The target is the ATP-dependent Clp protease adapter protein ClpS from unclassified Candidatus Pelagibacter.

Target sequence: MNNLLKLPKNIRKKKINAPKKIALYLLNDDFTSMDFVVKILIMYFNKHNHEAEKLMIKVHTYGKALCGIYSLDIGITKRNAVNKYSRDNSYPLKCISKKI

Starting antibody Fv, with each chain numbered sequentially: VH: EVQLQQSGAELVKPGASVKISCKASGYTFTKASMNWVKQSRGKSLEWIGYIFPVFDRTNYNQRFKGKATLTVDKSSSTAYIQLNSLTSEDSAVYYCARGTLDPDKGMDYWGQGTSVTVSS VL: DIVMTQTTSSLSASLGDRVTISCRASQDINNFLNWYQQKPDGTVKLLLYYASKLQSGVPSRFSGSGSGTDYSLTISNLEPEDIATYYCQQEIGYPFTFGGGTKLEIK

Predicted structure:
Amino acid sequence: MNNLLKLPKNIRKKKINAPKKIALYLLNDDFTSMDFVVKILIMYFNKHNHEAEKLMIKVHTYGKALCGIYSLDIGITKRNAVNKYSRDNSYPLKCISKKI
Amino acid sequence: EVQLQQSGAELVKPGASVKISCKASGYTFTKASMNWVKQSRGKSLEWIGYIFPVFDRTNYNQRFKGKATLTVDKSSSTAYIQLNSLTSEDSAVYYCARGTLDPDKGMDYWGQGTSVTVSS
Amino acid sequence: DIVMTQTTSSLSASLGDRVTISCRASQDINNFLNWYQQKPDGTVKLLLYYASKLQSGVPSRFSGSGSGTDYSLTISNLEPEDIATYYCQQEIGYPFTFGGGTKLEIK
């Protein structure tokens, strides 16, 4: 529903959500190699090499780093792809999303 | 305030080595990078490489591999460049310059430069 | 290597003038372009980064513009302390490379 149109309840009074954006972060862990983190940043977040090196260091030194801001559907797809790719390569690297 | 203090001028003979220091203060040394830049007399600036002190992680301009070695001493917040097998082409001013972890920013603070003169 | 070209090697202008210094990259550098000022005594300072962002402590009469391969530094209302050589530098690809410099003299 809703939905739902119709129904009274939820009809025009329910807020019309503006397109949501989400921020994606990579989290630090003790097992994922530095070069794998750089690879993720280049392949999935379209960073150039030096930019990716800086962000990898930031993940280590600050515990996490912002990797990009995306529309909801693109962001969720990208988050899931990064996490799947990391597990397929036997790394526990986590990509998380936060609503903006 | 951020300061980068370099060691003094060097006059050296061909074939020798020299080690230039860059002492950093006013920031957390392991939360930034240190770049080295060469400027020959009357010429532009040439990037040699950088080091991230937190991991001793280096990146070199290919033209300087084998010529330059970048190191740090984290306990003294000091970066070093060693130049080997000196020739007259190595006569230049050498700068250290801090890079930040901000992905947009360039080298935001520079040392005063160290003149190296290679004389026969 | 990405070649950075500053076609004007020296430039003369009067106090109070507005000058523009050009920089061209041999390929798209996506605004990863810095501007540095080197005073005659050799002192180097960052002026602008990411093509147009002003470094802390730099006067607002300095501004940057451009995109892709073509960038410029504009200095409005020239002052005597602006006597220096100005370098562009790209930071998108290794090795980082500088333009040849533009020496600014005030008449």

All the structures and binding outcomes that follow come from computation, and none has been measured.

Round 1 makes the heavy-chain mutation K31→L in CDR-H1, where the lysine rests against target Y62. Computed binding is essentially unchanged, and the starting design remains the current lead. The leucine touches target T61 instead, so it seems to trade one contact for another of similar worth.

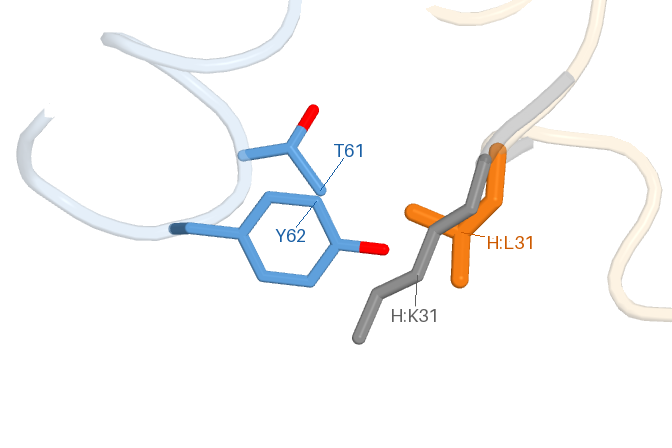
Heavy-chain K31→L is shown beside target T61 and Y62, with the old side chain gray, the new one orange and target residues blue. Here and below, any dashes link polar atoms that lie close in one sampled model; the description keeps to bonds found in a majority of the models.

Round 2 combines heavy-chain F55→W + R57→G + T100→N. In CDR-H2, F55 lies against target M34, I57 and H60, while R57 touches target M34 and M56 and forms salt bridges with D35 and E53. In CDR-H3, T100 makes a backbone hydrogen bond to target K54. The variant ranks far worse and is dropped. It cannot be placed reliably on the target. Losing the arginine's charge pairing is a plausible cause, but the mutations cannot be judged separately.

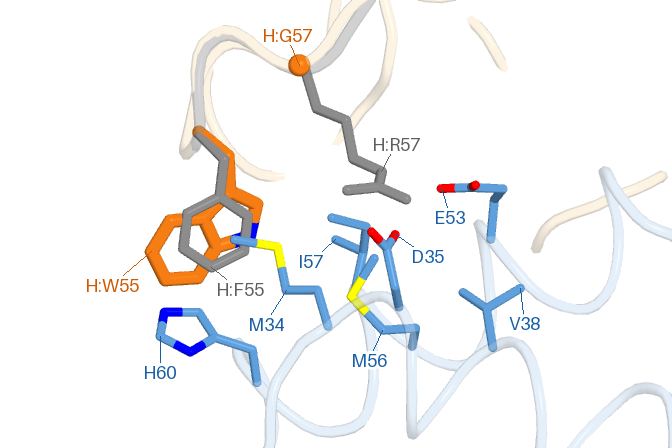
Heavy-chain F55→W + R57→G is overlaid on the earlier design's pose, near target M34, D35, E53, M56, I57 and H60.

Round 3 tries light-chain I92→H in CDR-L3, replacing an isoleucine that contacts target H48. This design is predicted to bind more tightly and becomes the current lead. The histidine also sits against target H48, while light-chain E91 loses its hydrogen bond to target H50. A polar ring may suit the neighboring histidine, though the contacts do not explain the gain.

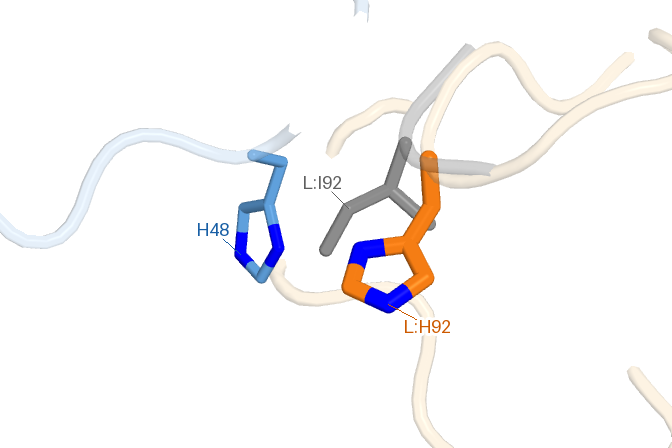
Light-chain I92→H is shown with target H48.

Round 4 applies heavy-chain K31→L to the new lead, in which the lysine still touches target Y62. The ranking holds about level, so the lysine stays. Leucine again shifts to target T61, and heavy-chain L101 picks up a contact with target K54, apparently to little effect.

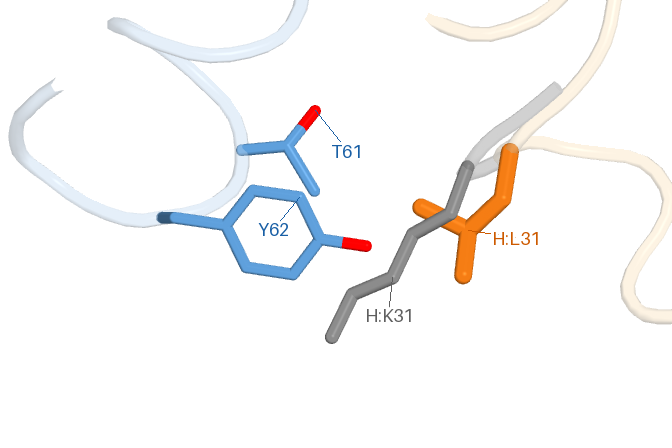
Heavy-chain K31→L appears next to target T61 and Y62.

Round 5 introduces heavy-chain P103→L in CDR-H3, where the proline only grazes target E51 and K54. Computed binding goes up, and the mutation is carried forward. The leucine settles against target K54 and L55, although light-chain E91 and H92 lose their packing against target H50 and H48, respectively. Leucine reaches farther than proline, and probably gains by covering the nonpolar surface offered by L55 and the hydrocarbon stem of K54 on the target helix.

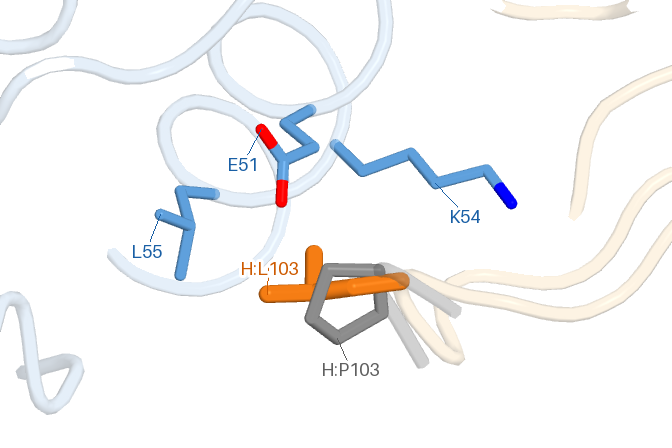
Heavy-chain P103→L is shown with target E51, K54 and L55.

Round 6 tests light-chain H92→V. In the current lead, this histidine makes a backbone hydrogen bond to target H48. The variant is expected to be a weaker binder and is set aside. Valine keeps that bond and adds packing against the same residue, so the contacts offer no clear reason for the decline.

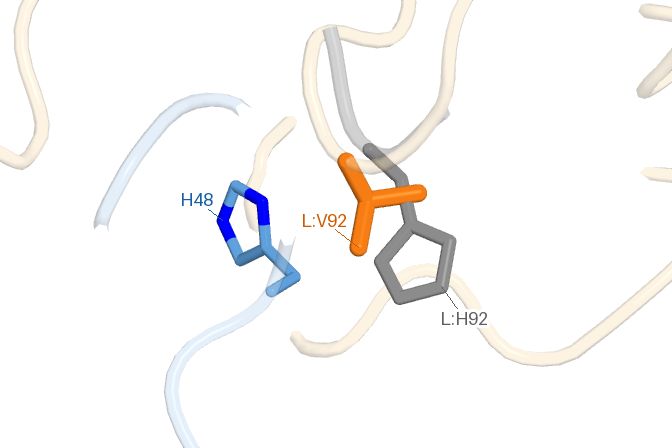
Light-chain H92→V is drawn beside target H48.

Round 7 joins heavy-chain K31→L + heavy-chain F55→A + light-chain F96→L. The lysine now touches target T61 and Y62, F55 covers target M34, I57 and H60, and F96, in CDR-L3, meets target H50. The combination performs about like the current lead in silico and is not adopted.

Of the new residues, L31 keeps target Y62, A55 keeps only target M34, and L96 has no lasting contact. Heavy-chain V54 and R57 gain contacts with target H60 and I57, respectively. Light-chain E91 returns to target H50, while light-chain F32 leaves target E51. Neighbors may be making up for the missing ring at heavy-chain position 55, but a level result can also hide opposing effects.

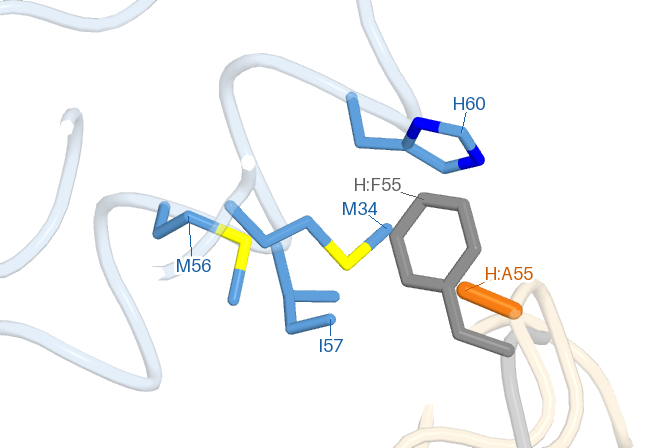
Heavy-chain F55→A is shown among target M34, M56, I57 and H60.

Round 8 makes heavy-chain F52→M in CDR-H2, where the phenylalanine leans on target I57. Computed binding goes down sharply, and the phenylalanine is retained. Methionine still reaches I57, and light-chain H92 regains packing against target H48, so no lost contact accounts for the result. A rigid aromatic ring may support this part of the interface in a way that a flexible chain cannot.

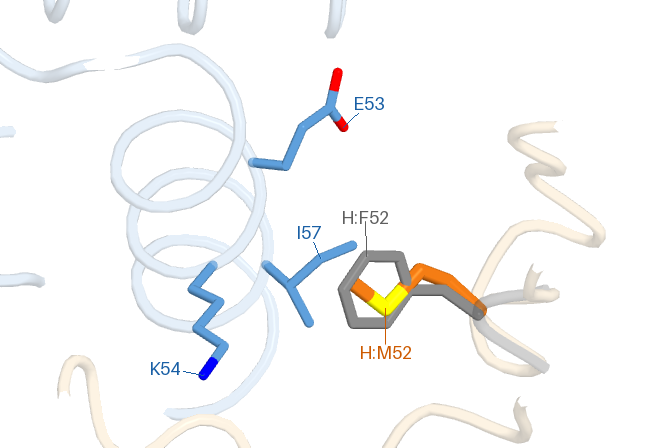
Heavy-chain F52→M appears with target E53, K54 and I57.

Round 9 brings together heavy-chain Y50→L + heavy-chain D102→F + light-chain F32→M. Y50, in CDR-H2, touches target H50. D102, in CDR-H3, makes a backbone hydrogen bond to target K54, and F32, in CDR-L1, lies against target H48 and E51. The variant underperforms by a wide margin in silico and is discarded. No dependable bound arrangement emerges. Removing aromatic contacts or putting a bulky ring in place of a charged loop residue could each be responsible.

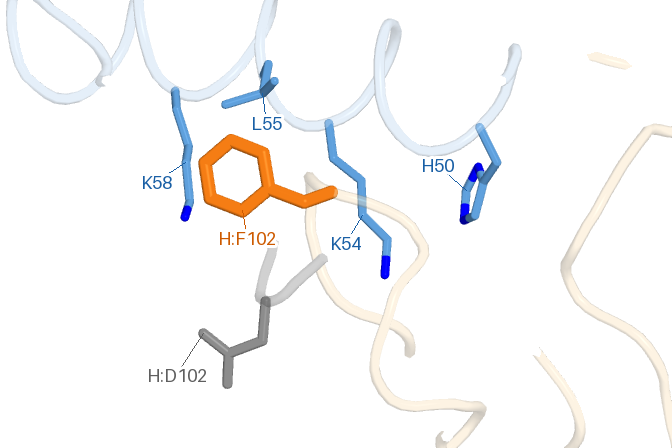
Heavy-chain D102→F is overlaid on the earlier design's pose, with target H50, K54, L55 and K58.

Round 10 takes light-chain F96→L alone, replacing the ring that meets target H50. The design is predicted to bind more weakly, so the current lead stands. Leucine still touches H50, as light-chain E91 now does too, but light-chain F32 loses target E51. The smaller side chain may shift how the light chain sits in this design. The result also suggests that the heavy-chain mutations in round 7 offset a cost at this position.

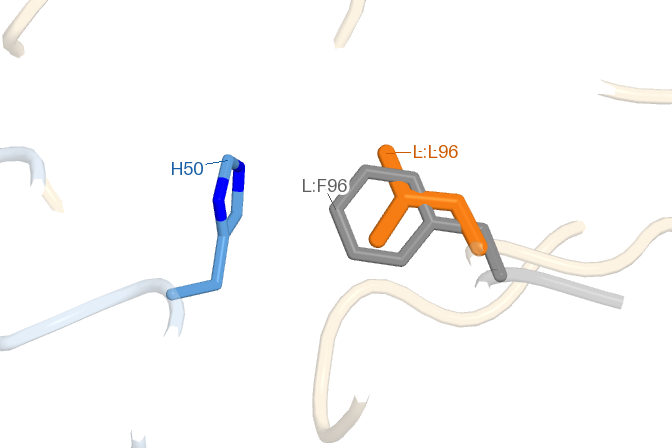
Light-chain F96→L is shown beside target H50.

Round 11 tries light-chain F96→Y at the same contact with target H50. This variant ranks far worse and is not kept. Its position on the target is too uncertain for contacts to be read. Tyrosine adds only a hydroxyl, which suggests that the site lacks either the room or a hydrogen-bond partner for that group.

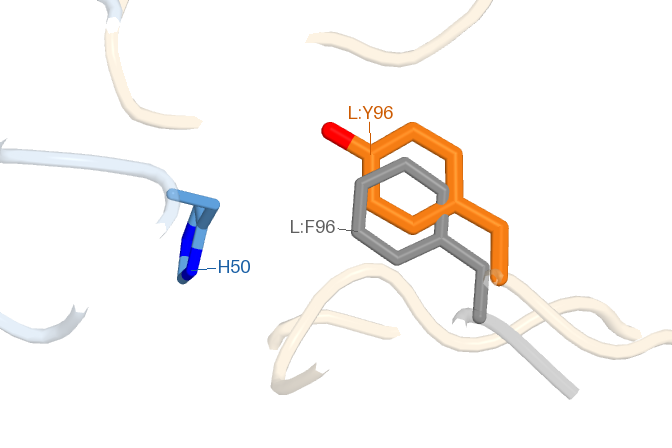
Light-chain F96→Y is drawn with target H50.

Round 12 combines heavy-chain F55→A + light-chain N30→S + light-chain H92→V. Beforehand, F55 touches target M34, I57 and H60, N30 in CDR-L1 has no consistent partner on the target, and H92 makes a backbone hydrogen bond to target H48. The design is expected to be a stronger binder, and all three mutations enter the current lead.

Light-chain S30 now touches target H48 and hydrogen-bonds to it. Light-chain V92 also rests on H48, and its backbone bonds to that of target H50. Heavy-chain A55 keeps target M34 as heavy-chain V54 takes up target H60. Light-chain Y94 gains target E53, and heavy-chain K31 lets go of target T61. A closer fit around the target's H48 loop may explain the gain, but no single mutation can take the credit. Since H92→V alone ranks worse in round 6, its value may depend on what accompanies it.

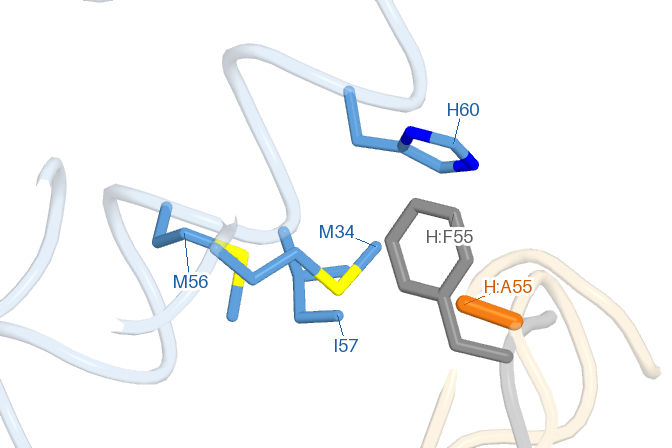
Heavy-chain F55→A appears beside target M34, M56, I57 and H60.

Round 13 makes light-chain Y94→D in CDR-L3. The tyrosine spans target N49, H50 and E53 and hydrogen-bonds to H50. Computed binding goes down, so the tyrosine stays. Aspartate touches only target H50, light-chain S30 loses its hold on target H48, and heavy-chain L101 loses target K54. New hydrogen bonds to target H50 from heavy-chain Y50 and the light-chain G93 backbone do not compensate, nor does contact between heavy-chain F52 and target K54. Aspartate is probably too short to cover this patch, and its charge may be unwelcome near target E53.

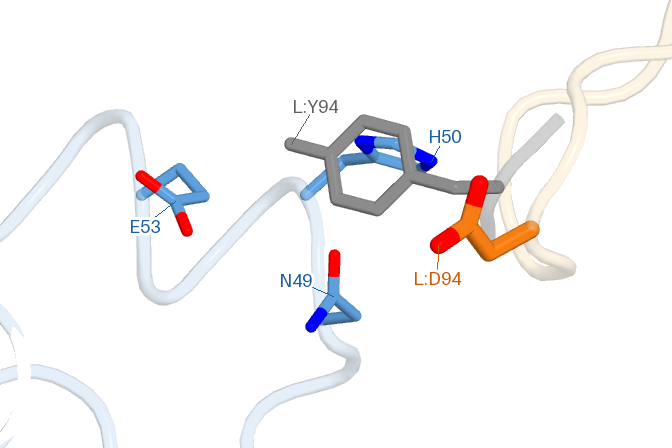
Light-chain Y94→D is shown with target N49, H50 and E53.

Round 14 returns to heavy-chain K31→L, with the lysine against target Y62. Predicted binding hardly moves, and the current lead is unchanged. Leucine makes the same contact, so the lysine's charge appears to contribute little here.

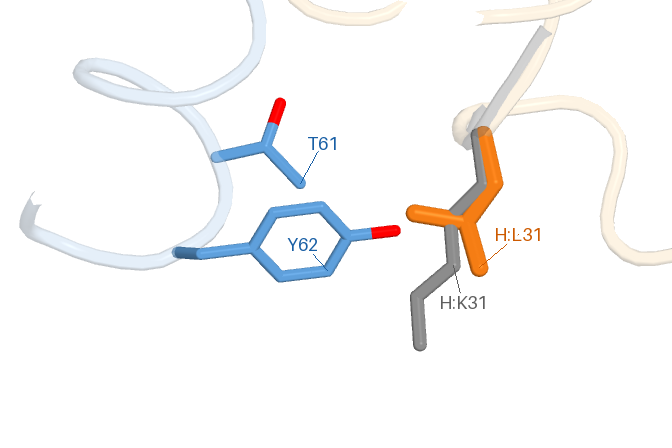
Heavy-chain K31→L is drawn near target T61 and Y62.

Round 15 applies light-chain F96→L to the current lead, where the ring still meets target H50. The two designs rank about equally, and phenylalanine is retained. Leucine keeps the contact, light-chain E91 gains a salt bridge with target K54, and the light-chain V92 backbone bonds to that of target N49. These additions may absorb the cost seen in round 10, a reminder that a mutation's effect depends on its background.

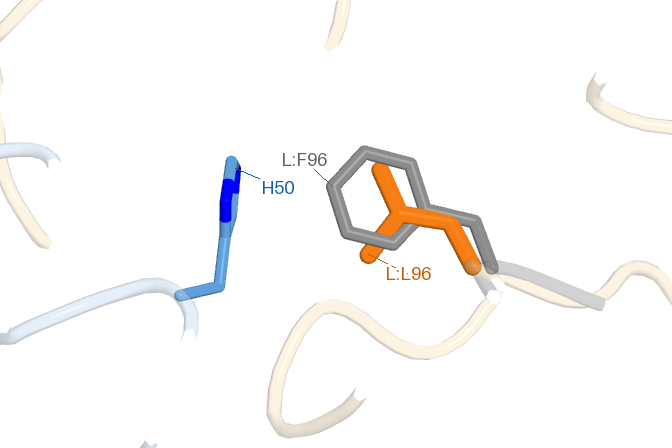
Light-chain F96→L appears next to target H50.

Round 16 tests heavy-chain F52→W, at the ring that rests on target I57. Computed binding stays about the same, and the mutation is not taken up. Tryptophan touches target K54 as well as I57. Set beside the methionine result, this suggests that an aromatic ring matters here and that enlarging it adds little.

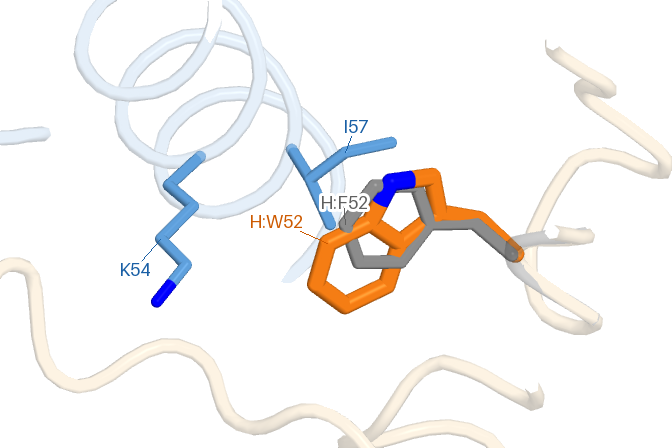
Heavy-chain F52→W is shown with target K54 and I57.

Round 17 introduces heavy-chain N59→T in CDR-H2, where the asparagine just brushes target E53. The variant underperforms in silico and is set aside. Threonine finds no stable contact. Heavy-chain Y50 gains a hydrogen bond to target H50, but light-chain S30 loses both its bond and its packing with target H48. The branched side chain may alter the seating of the Fv enough to affect the other chain.

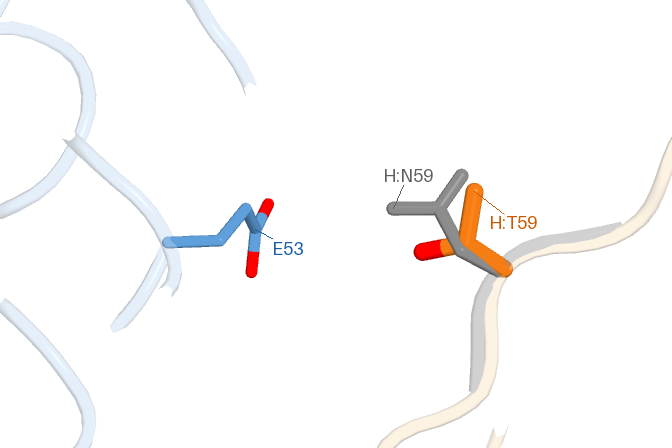
Heavy-chain N59→T is drawn beside target E53.

Round 18 makes heavy-chain L101→E in CDR-H3, where the leucine lies across target K54, I57 and K58. The design is predicted to bind more weakly, and leucine stays. Glutamate keeps target K58 and touches and hydrogen-bonds to target Y62, but gives up K54 and I57. Although the target's lysines might seem to invite an acid, no salt bridge appears. Their stems and I57 probably form a surface better served by a nonpolar side chain.

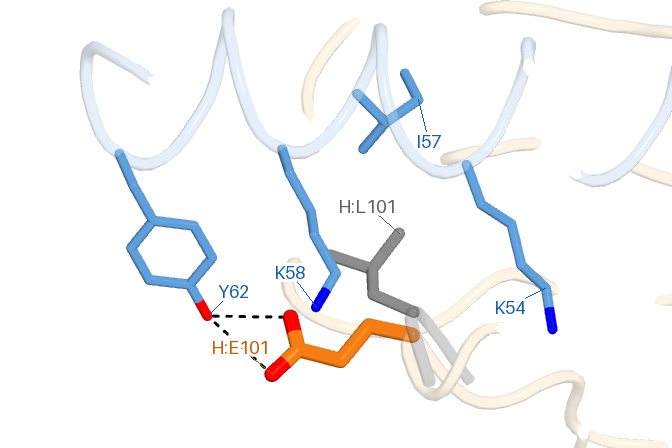
Heavy-chain L101→E is shown among target K54, I57, K58 and Y62.

The best design overall is the one from round 12, carrying heavy-chain F55→A + P103→L and light-chain N30→S + I92→V relative to the start. It ranks far better than the starting design, and its interface is predicted with confidence.

Final sequence: VH: EVQLQQSGAELVKPGASVKISCKASGYTFTKASMNWVKQSRGKSLEWIGYIFPVADRTNYNQRFKGKATLTVDKSSSTAYIQLNSLTSEDSAVYYCARGTLDLDKGMDYWGQGTSVTVSS VL: DIVMTQTTSSLSASLGDRVTISCRASQDISNFLNWYQQKPDGTVKLLLYYASKLQSGVPSRFSGSGSGTDYSLTISNLEPEDIATYYCQQEVGYPFTFGGGTKLEIK

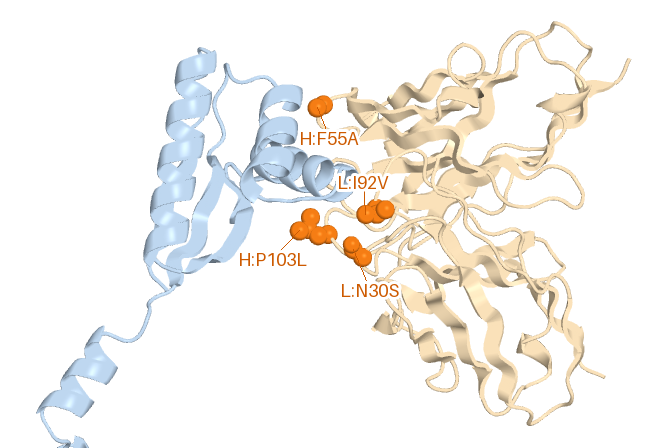
The whole final complex is shown with the target pale blue, the binder pale orange and side chains that differ from the start as orange spheres.

For this target, the predictions favor nonpolar cover along the helix bearing K54, L55, I57 and K58. That cover comes from leucines at heavy-chain 101 and 103, heavy-chain V54, and phenylalanine or tryptophan at heavy-chain 52. Polar contacts surround it: heavy-chain R57 pairs with target D35 and E53, and heavy-chain T100, D102 and K105 make backbone hydrogen bonds to target K54. These appear in both the starting and final designs, though none is tested alone.

Around target H48 and H50, the favored design keeps aromatic rings at heavy-chain Y50 and light-chain F32, Y94 and F96. Serine at light-chain 30, valine at light-chain 92 and alanine at heavy-chain 55 are supported as a set. Heavy-chain 31 accepts lysine or leucine about equally, whereas leucine at light-chain 96 is tolerated only in some backgrounds.

The predictions argue against acids in place of heavy-chain L101 or light-chain Y94, methionine at heavy-chain 52, threonine at heavy-chain 59 and tyrosine at light-chain 96. They also call for caution in replacing several established contacts at once.